Designing a minibinder against a sigma-70 region 2 protein

A single tryptophan, with its broad indole ring and hydrogen-bonding NH, stood out among the residues of the helical site considered here. The target was an RNA polymerase sigma-70 region 2 domain-containing protein from Microbacteriaceae, possibly one domain of a longer chain, and the binder had 93 residues. All structures and binding outcomes came from computational prediction, and none was measured.

Target sequence: MNLLVAGDQAAFGEIYDQLNLATFAICRHHLGTPDAVDEAMRGLWLYIWQNAAMLAGLDGSPWSIIIATAEHHAQFHARTESLAREHSVA

Starting binder sequence: SSADRRYGGNKTPLELFILERVDRTGDKPRFTRKDLEIILAVLRAQFPDASPEELERQVDENFGAAIRKVESEEIRRALREGRERLKEIIRRQ

Modelled complex:
């Protein structure tokens, strides 16, 4: 499945339209503030744009690949958020 | 505030996705197979070690929340049908 071809803005827009709310649900599940969710979403979709050719080469449905990417990305941001809270409380 | 509008007040983001994706293009609202598979992929990403029974419980919770917030009986019927179709997909995998 060709998720994206490098520089294909229309294909990227279509995938974003299909999956933005689903990836938002994942980020919101892991993160405690709207600002953290916004930051994670921006980073996620930038990463997907920058790595489109690599992601398109992976086995599996594009939805599964992007959903898994969102989960790992949100977990990374959640750890960063937790460490920041730990330093301010401790 | 704009943050309240973005989050839909008391709705969760997956609940909002479910409500947005009910397909109204035909004579009766319904979910496409593709959208049910996206919902399942989201749940599997959120609960990677979940048993099929745990996944079905999450389906019931998220569709139930959506059903409680809809006034149209036609849309409620579509949500109940989508819920059961998604549970069947889970059981067959």
């Amino acid at each position: 499945m060709n998720l994206l071809v490098a520089g294909d803005q229309a294909a990227f827009g279509e995938i974003y339209d299909q999956l933005n709310l689903a990836t938002f649900a994942i980020c919101r599940h892991h993160l405690g503030t709207p600002d953290a969710v916004d930051e994670a979403m921006r980073g996620l979709w930038l990463y997907i744009w920058q790595n489109a050719a690599m992601l398109a080469g992976l086995d599996g449905s594009p939805w599964s690949i992007i959903i898994a990417t969102a989960e790992h990305h949100a977990q990374f941001h959640a750890r960063t958020e937790s460490l920041a809270r730990e330093h301010s409380v401790a | 505030s704009s943050a309240d509008r973005r989050y839909g007040g008391n709705k969760t983001p997956l609940e909002l996705f479910i409500l947005e994706r009910v397909d109204r293009t035909g004579d009766k609202p319904r979910f496409t197979r593709k959208d049910l598979e996206i919902i399942l992929a989201v749940l599997r990403a959120q609960f990677p070690d979940a048993s099929p029974e745990e996944l079905e419980r999450q389906v019931d919770e998220n569709f139930g929340a959506a059903i409680r917030k809809v006034e149209s009986e036609e849309i409620r019927r579509a949500l109940r049908e989508g819920r059961e179709r998604l549970k069947e997909i889970i059981r067959r995998q």

The starting binder could not be placed on the target with confidence. Each design was made from the best design so far and compared with it.

1. Next to the starting binder, the design with tryptophan in place of Phe17 was predicted to bind worse. This substitution enlarged an aromatic side chain in the binder's second helix. Neither version had a reliable pose, so no contact could explain the difference.

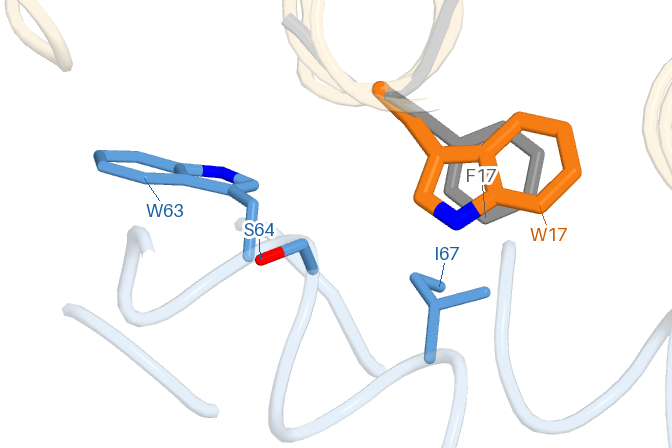
Tryptophan in place of binder Phe17, near target Trp63, Ser64 and Ile67, with the old side chain gray, the new one orange and target residues blue. In every panel, a dashed line is a polar contact in that particular model; the discussion ignores those that don't recur across predictions.

2. A substitution in the binder's third helix, tryptophan in place of Ile38, weakened predicted binding. A large flat ring needs more room than a compact branched chain, but with the placement still uncertain, crowding was only a guess.

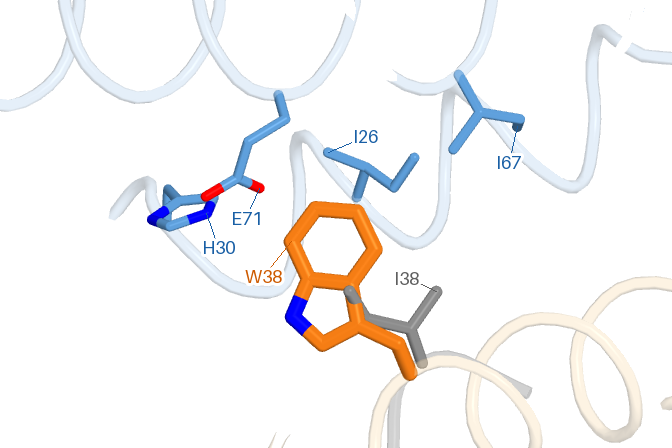
Tryptophan in place of binder Ile38, with target Ile26, His30, Ile67 and Glu71.

3. With glutamate in place of Gln46, also in the third helix, the binder was expected to bind less strongly than the best design so far. The side chain kept its shape and gained a negative charge, and no dependable interface emerged.

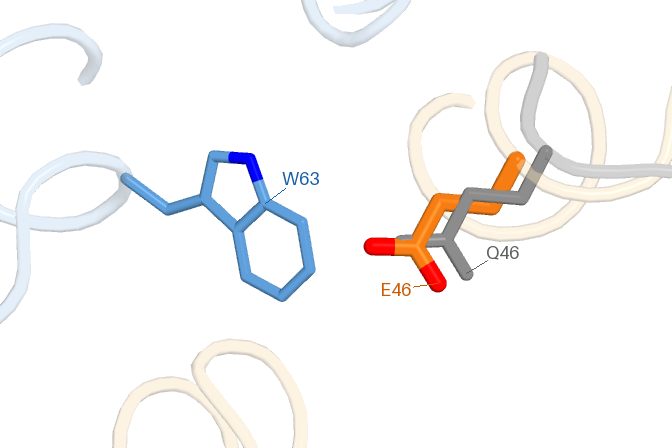
Glutamate in place of binder Gln46, with target Trp63.

4. Compared with the start, a binder with tryptophan in place of Phe17 and arginine in place of Gln46 was predicted to bind worse. Adding a long, positively charged side chain did not rescue the tryptophan of design 1, and the pose remained unresolved.

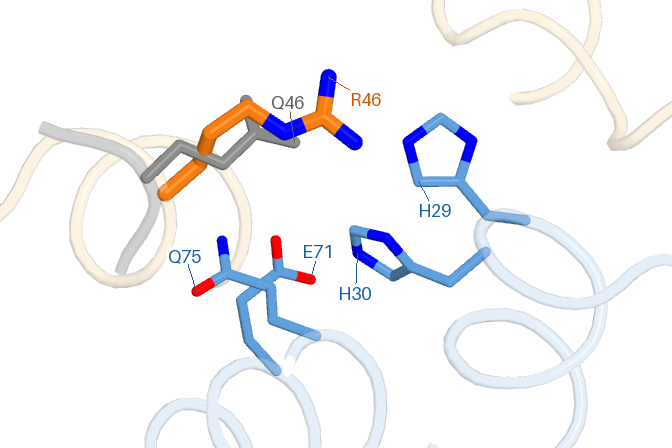
Arginine in place of binder Gln46, with target His29, His30, Glu71 and Gln75.

5. In the binder's second helix, isoleucine in place of Pro13 weakened computed binding. Proline restricts the backbone and often suits the first turn of a helix. Losing that restraint may have mattered, though there were no trustworthy contacts to consult.

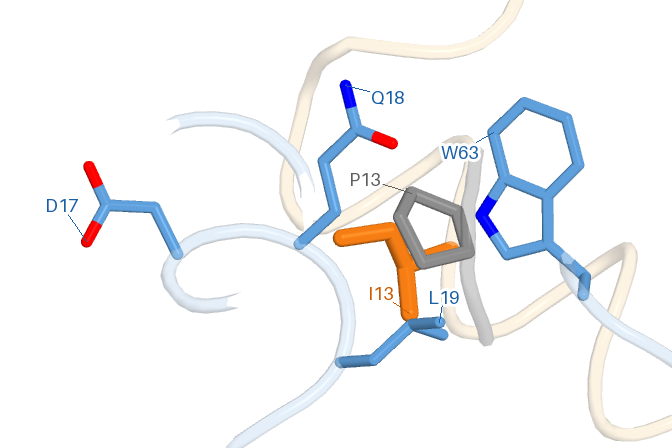
Isoleucine in place of binder Pro13, with target Asp17, Gln18, Leu19 and Trp63.

6. The design with glycine in place of Ile38 was modelled as binding less strongly than the start. Glycine removed a hydrophobic side chain and tends to loosen helices. Both enlarging and removing this side chain had now lost ground, each without a settled pose.

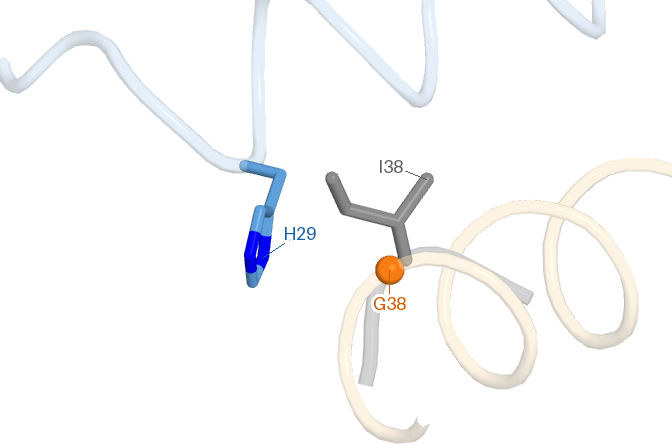
Glycine in place of binder Ile38, with target His29.

7. Against the best design so far, the binder with tyrosine in place of Leu14 had worse predicted binding. An aromatic ring with a hydroxyl replaced an aliphatic group in the second helix. The binder again found no clear position, leaving the cause unknown.

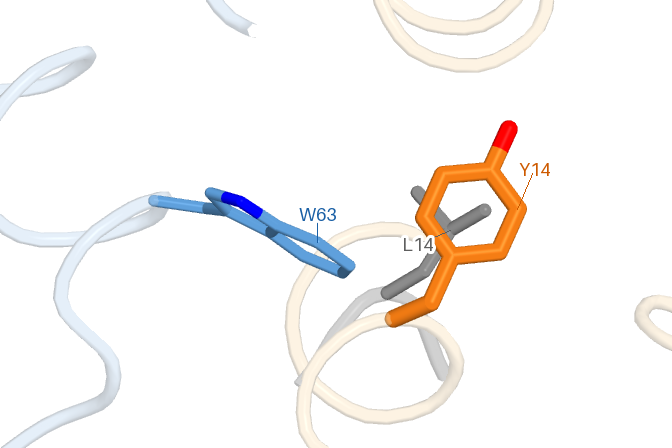
Tyrosine in place of binder Leu14, with target Trp63.

8. Two substitutions, aspartate in place of Phe17 and asparagine in place of Gln46, together weakened predicted binding. The first exchanged a hydrophobic ring for a charge, and the second shortened an amide side chain. Their effects could not be separated, and the pose stayed uncertain.

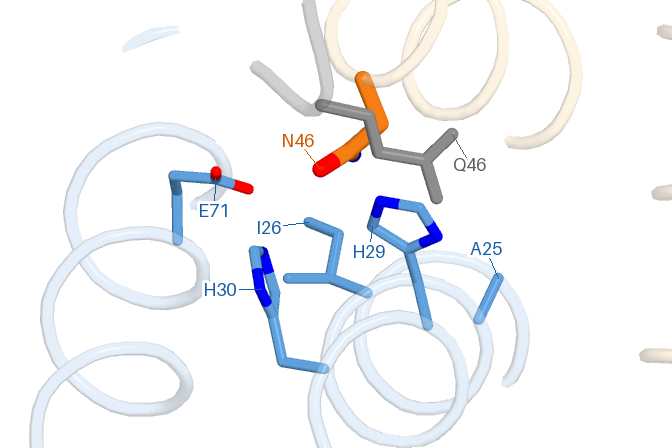
Asparagine in place of binder Gln46, with target Ala25, Ile26, His29, His30 and Glu71.

9. With arginine in place of Gln46 as its only substitution, the binder was expected to bind less strongly than the start. Neither sign of charge had therefore helped at this position, although no reliable contacts showed why.

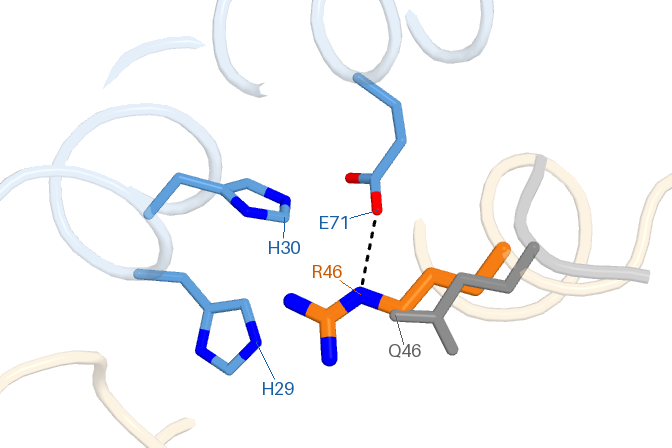
Arginine in place of binder Gln46, with target His29, His30 and Glu71.

10. Relative to the start, the design with leucine in place of Phe17 and arginine in place of Gln46 was predicted to bind worse. It too lacked a convincing pose. Since the arginine was unfavorable alone, little could be concluded about the smaller, nonaromatic leucine.

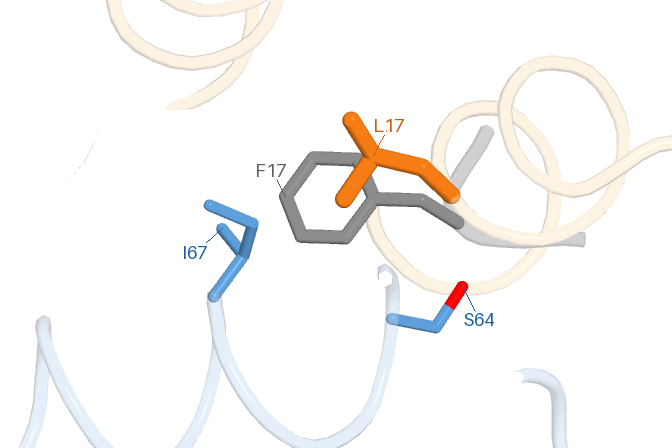
Leucine in place of binder Phe17, with target Ser64 and Ile67.

11. A third-helix substitution, histidine in place of Gln46, weakened modelled binding. Histidine can form hydrogen bonds, as glutamine can, but from a rigid ring. No firm placement resulted, and the starting binder remained the best design so far.

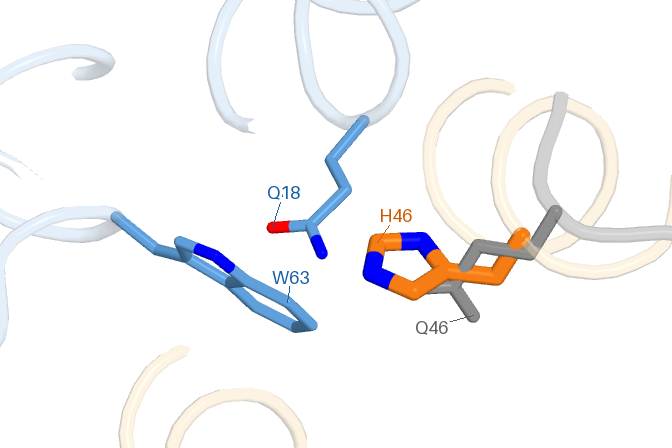
Histidine in place of binder Gln46, with target Gln18 and Trp63.

12. With glutamine in place of Phe47, in the loop after the third helix, the binder was predicted to bind far more strongly than the start. A confident pose now appeared, yet Gln47 only grazed the target's His29, too little contact to explain the gain. Replacing the hydrophobic ring with a polar amide may instead have let the neighboring helix settle against the target. This became the best design so far, and Gln47 was carried forward.

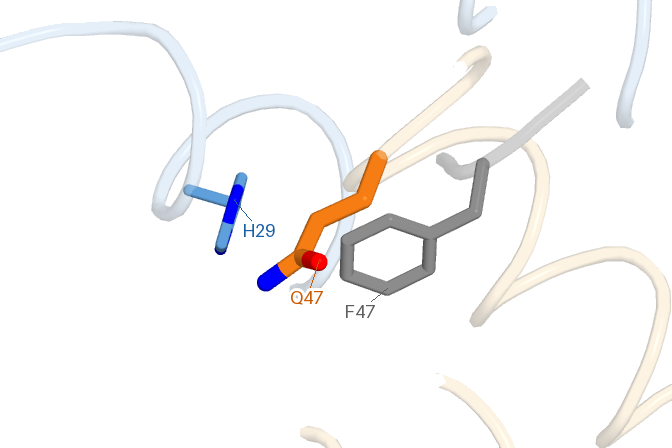
Glutamine in place of binder Phe47, with target His29.

13. Next to design 12, a binder with tyrosine in place of Leu14 and glycine in place of Pro48 was predicted to bind far worse. Leu14 had lightly touched the target's Ala25, while Pro48, in the loop, had brushed the target's Glu71 and Gln75. Afterwards the pose was no longer reliable. Such slight contacts hardly explained the loss; added bulk at position 14 or a floppier loop could have contributed.

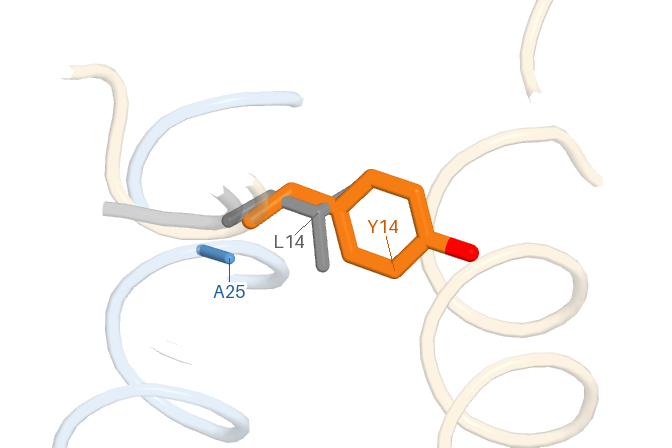
Tyrosine in place of binder Leu14, overlaid on the earlier pose, with target Ala25.

14. A pair of substitutions, proline in place of Asp4 and glutamate in place of Leu16, greatly weakened predicted binding. Asp4, in the first helix, had made no consistent target contact, and Leu16, in the second, had only skimmed the target's Leu21. The new binder could not be placed confidently. Proline can disrupt a helix and glutamate suits hydrophobic surroundings poorly, so either might have disturbed the binder's own fold.

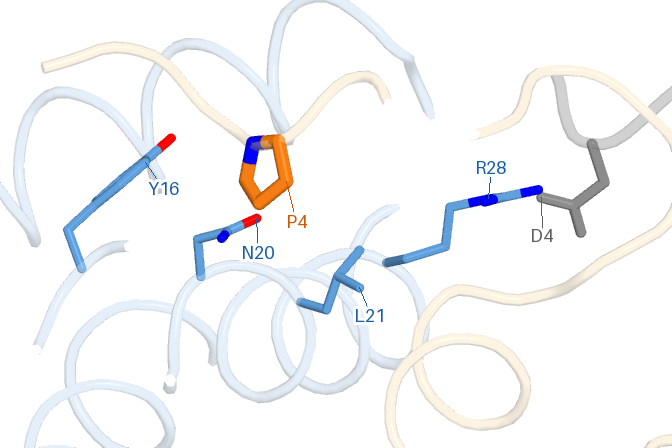
Proline in place of binder Asp4, overlaid on the earlier pose, with target Tyr16, Asn20, Leu21 and Arg28.

15. The design with valine in place of Ile38 was expected to bind far less strongly than the best design so far. Ile38 had rested against the target's Trp63, and with valine, just one carbon smaller, the confident pose vanished. Together with the earlier tryptophan and glycine results, this suggested a need for a hydrophobic side chain of closely matched size.

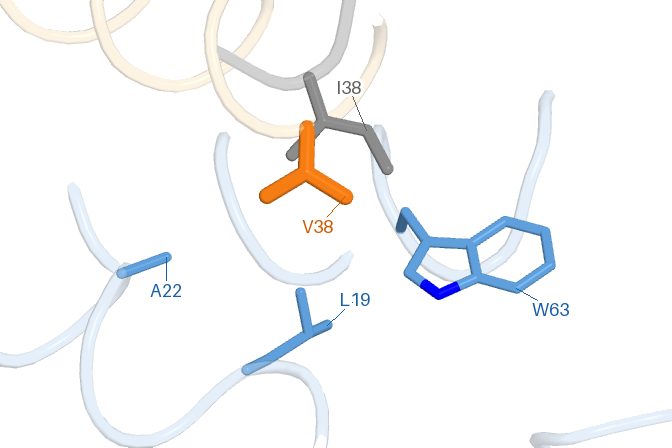
Valine in place of binder Ile38, with target Leu19, Ala22 and Trp63.

16. Compared with design 12, the binder with methionine in place of Gln46 had far worse predicted binding. Gln46 had hydrogen-bonded to the backbone of the target's Ala25 and lain against the target's His29, to which its own backbone also made a hydrogen bond. Methionine lacks the amide needed for the Ala25 bond. That may have been costly in this setting, where no dependable pose remained.

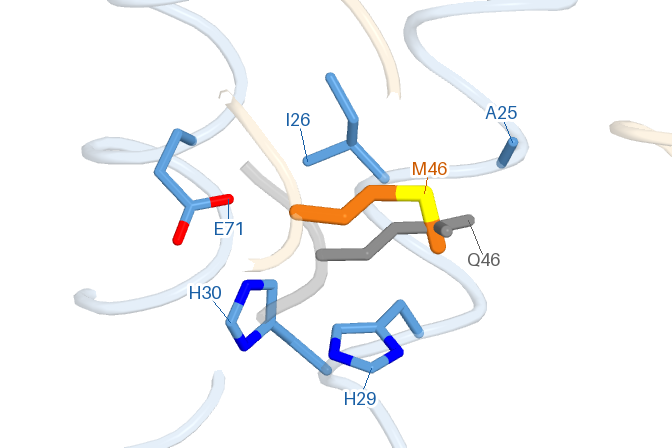
Methionine in place of binder Gln46, with target Ala25, Ile26, His29, His30 and Glu71.

17. Two third-helix substitutions, glutamate in place of Lys34 and methionine in place of Gln46, strengthened predicted binding. Lys34 had simply leaned on the target's Trp63; Glu34 kept that packing and added a hydrogen bond, plausibly because a carboxylate can accept one from the indole NH and lysine cannot. Met46 gave up the Ala25 bond but kept both the packing and the backbone bond with His29, and gained a hydrophobic contact with the target's Ile26.

Only Glu34 distinguished this design from design 16, so it accounted for the recovery, perhaps by securing a pose in which methionine could fit. Glu34 was never tried with Gln46, so any benefit from methionine itself was unproven. Both substitutions were kept in the new best design so far.

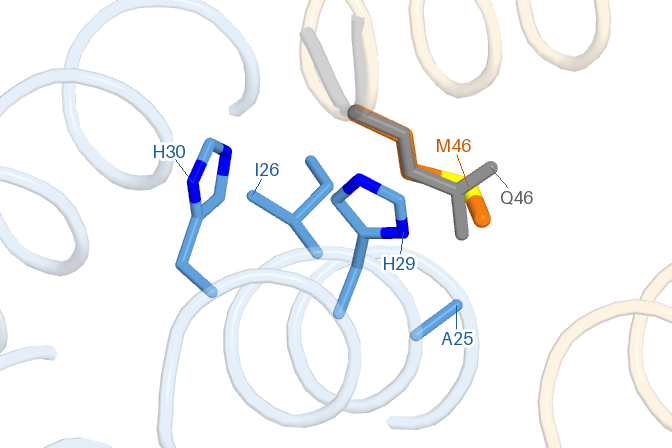
Methionine in place of binder Gln46, with target Ala25, Ile26, His29 and His30.

18. With methionine in place of Leu16 and serine in place of Met46, the binder was predicted to bind far less strongly than design 17. Leu16 had made only a glancing contact with the target's Leu21, whereas Met46 had nestled against the target's Ile26 and His29. The pose became uncertain. Serine was probably too short to supply that packing, though the substitution at position 16 could also have been responsible.

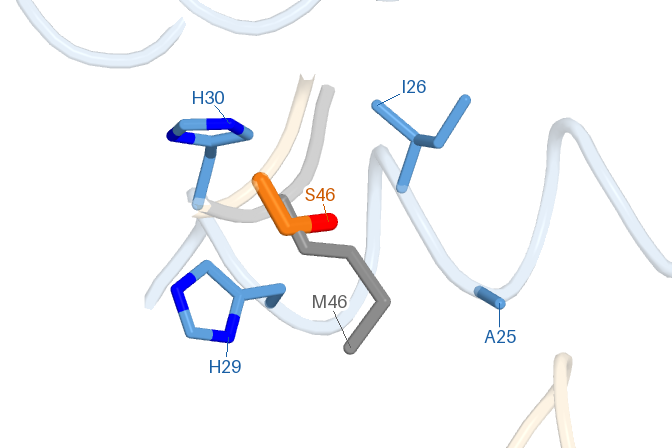
Serine in place of binder Met46, overlaid on the earlier pose, with target Ala25, Ile26, His29 and His30.

Design 17 was the best overall, with a confident modelled interface and far better predicted binding than the start. It carried Glu34, Met46 and Gln47.

Final binder sequence: SSADRRYGGNKTPLELFILERVDRTGDKPRFTREDLEIILAVLRAMQPDASPEELERQVDENFGAAIRKVESEEIRRALREGRERLKEIIRRQ

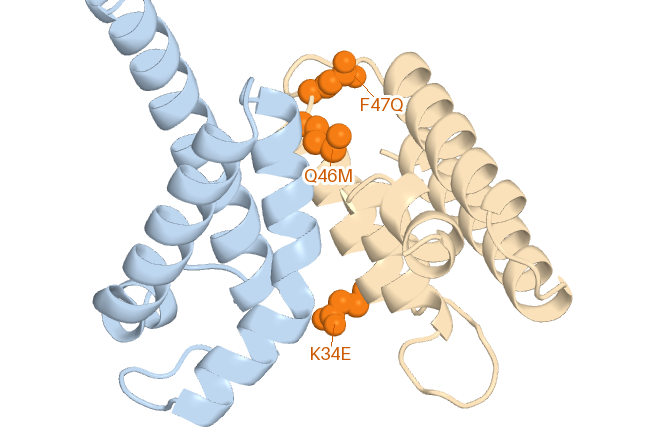
The final complex, with the target pale blue, the binder pale orange and side chains that differ from the start shown as orange spheres.

The predictions favored a binder whose third helix spanned the site from the target's Trp63 to its His29 and His30. At one end, Trp63 was best served by a hydrogen-bond acceptor at binder position 34 and by packing from Glu34, Glu37 and Ile38, the last also meeting the target's Leu19. In the middle, the binder's small hydrophobic Val42 covered the target's Ala22 and Ile26. At the other end, binder Ala45 packed against the target's Ile26 and Glu71 and made a backbone hydrogen bond to His30. Position 46 appeared to need a long, flexible, uncharged side chain beside His29: glutamine, or methionine when Glu34 was present. The second helix added nonpolar contacts, with binder Pro13 against the target's Phe24, Ala25 and Arg28, and binder Phe17 against its Leu21 and Ala22.

The predictions also favored polar glutamine over phenylalanine at binder position 47. They argued against resizing Ile38 and against methionine at position 46 without Glu34. More tentatively, because the evidence came from uncertain poses or paired substitutions, they disfavored charged, short or ring-shaped side chains at position 46 and the replacements tried for Pro13, Leu14, Leu16 and Phe17.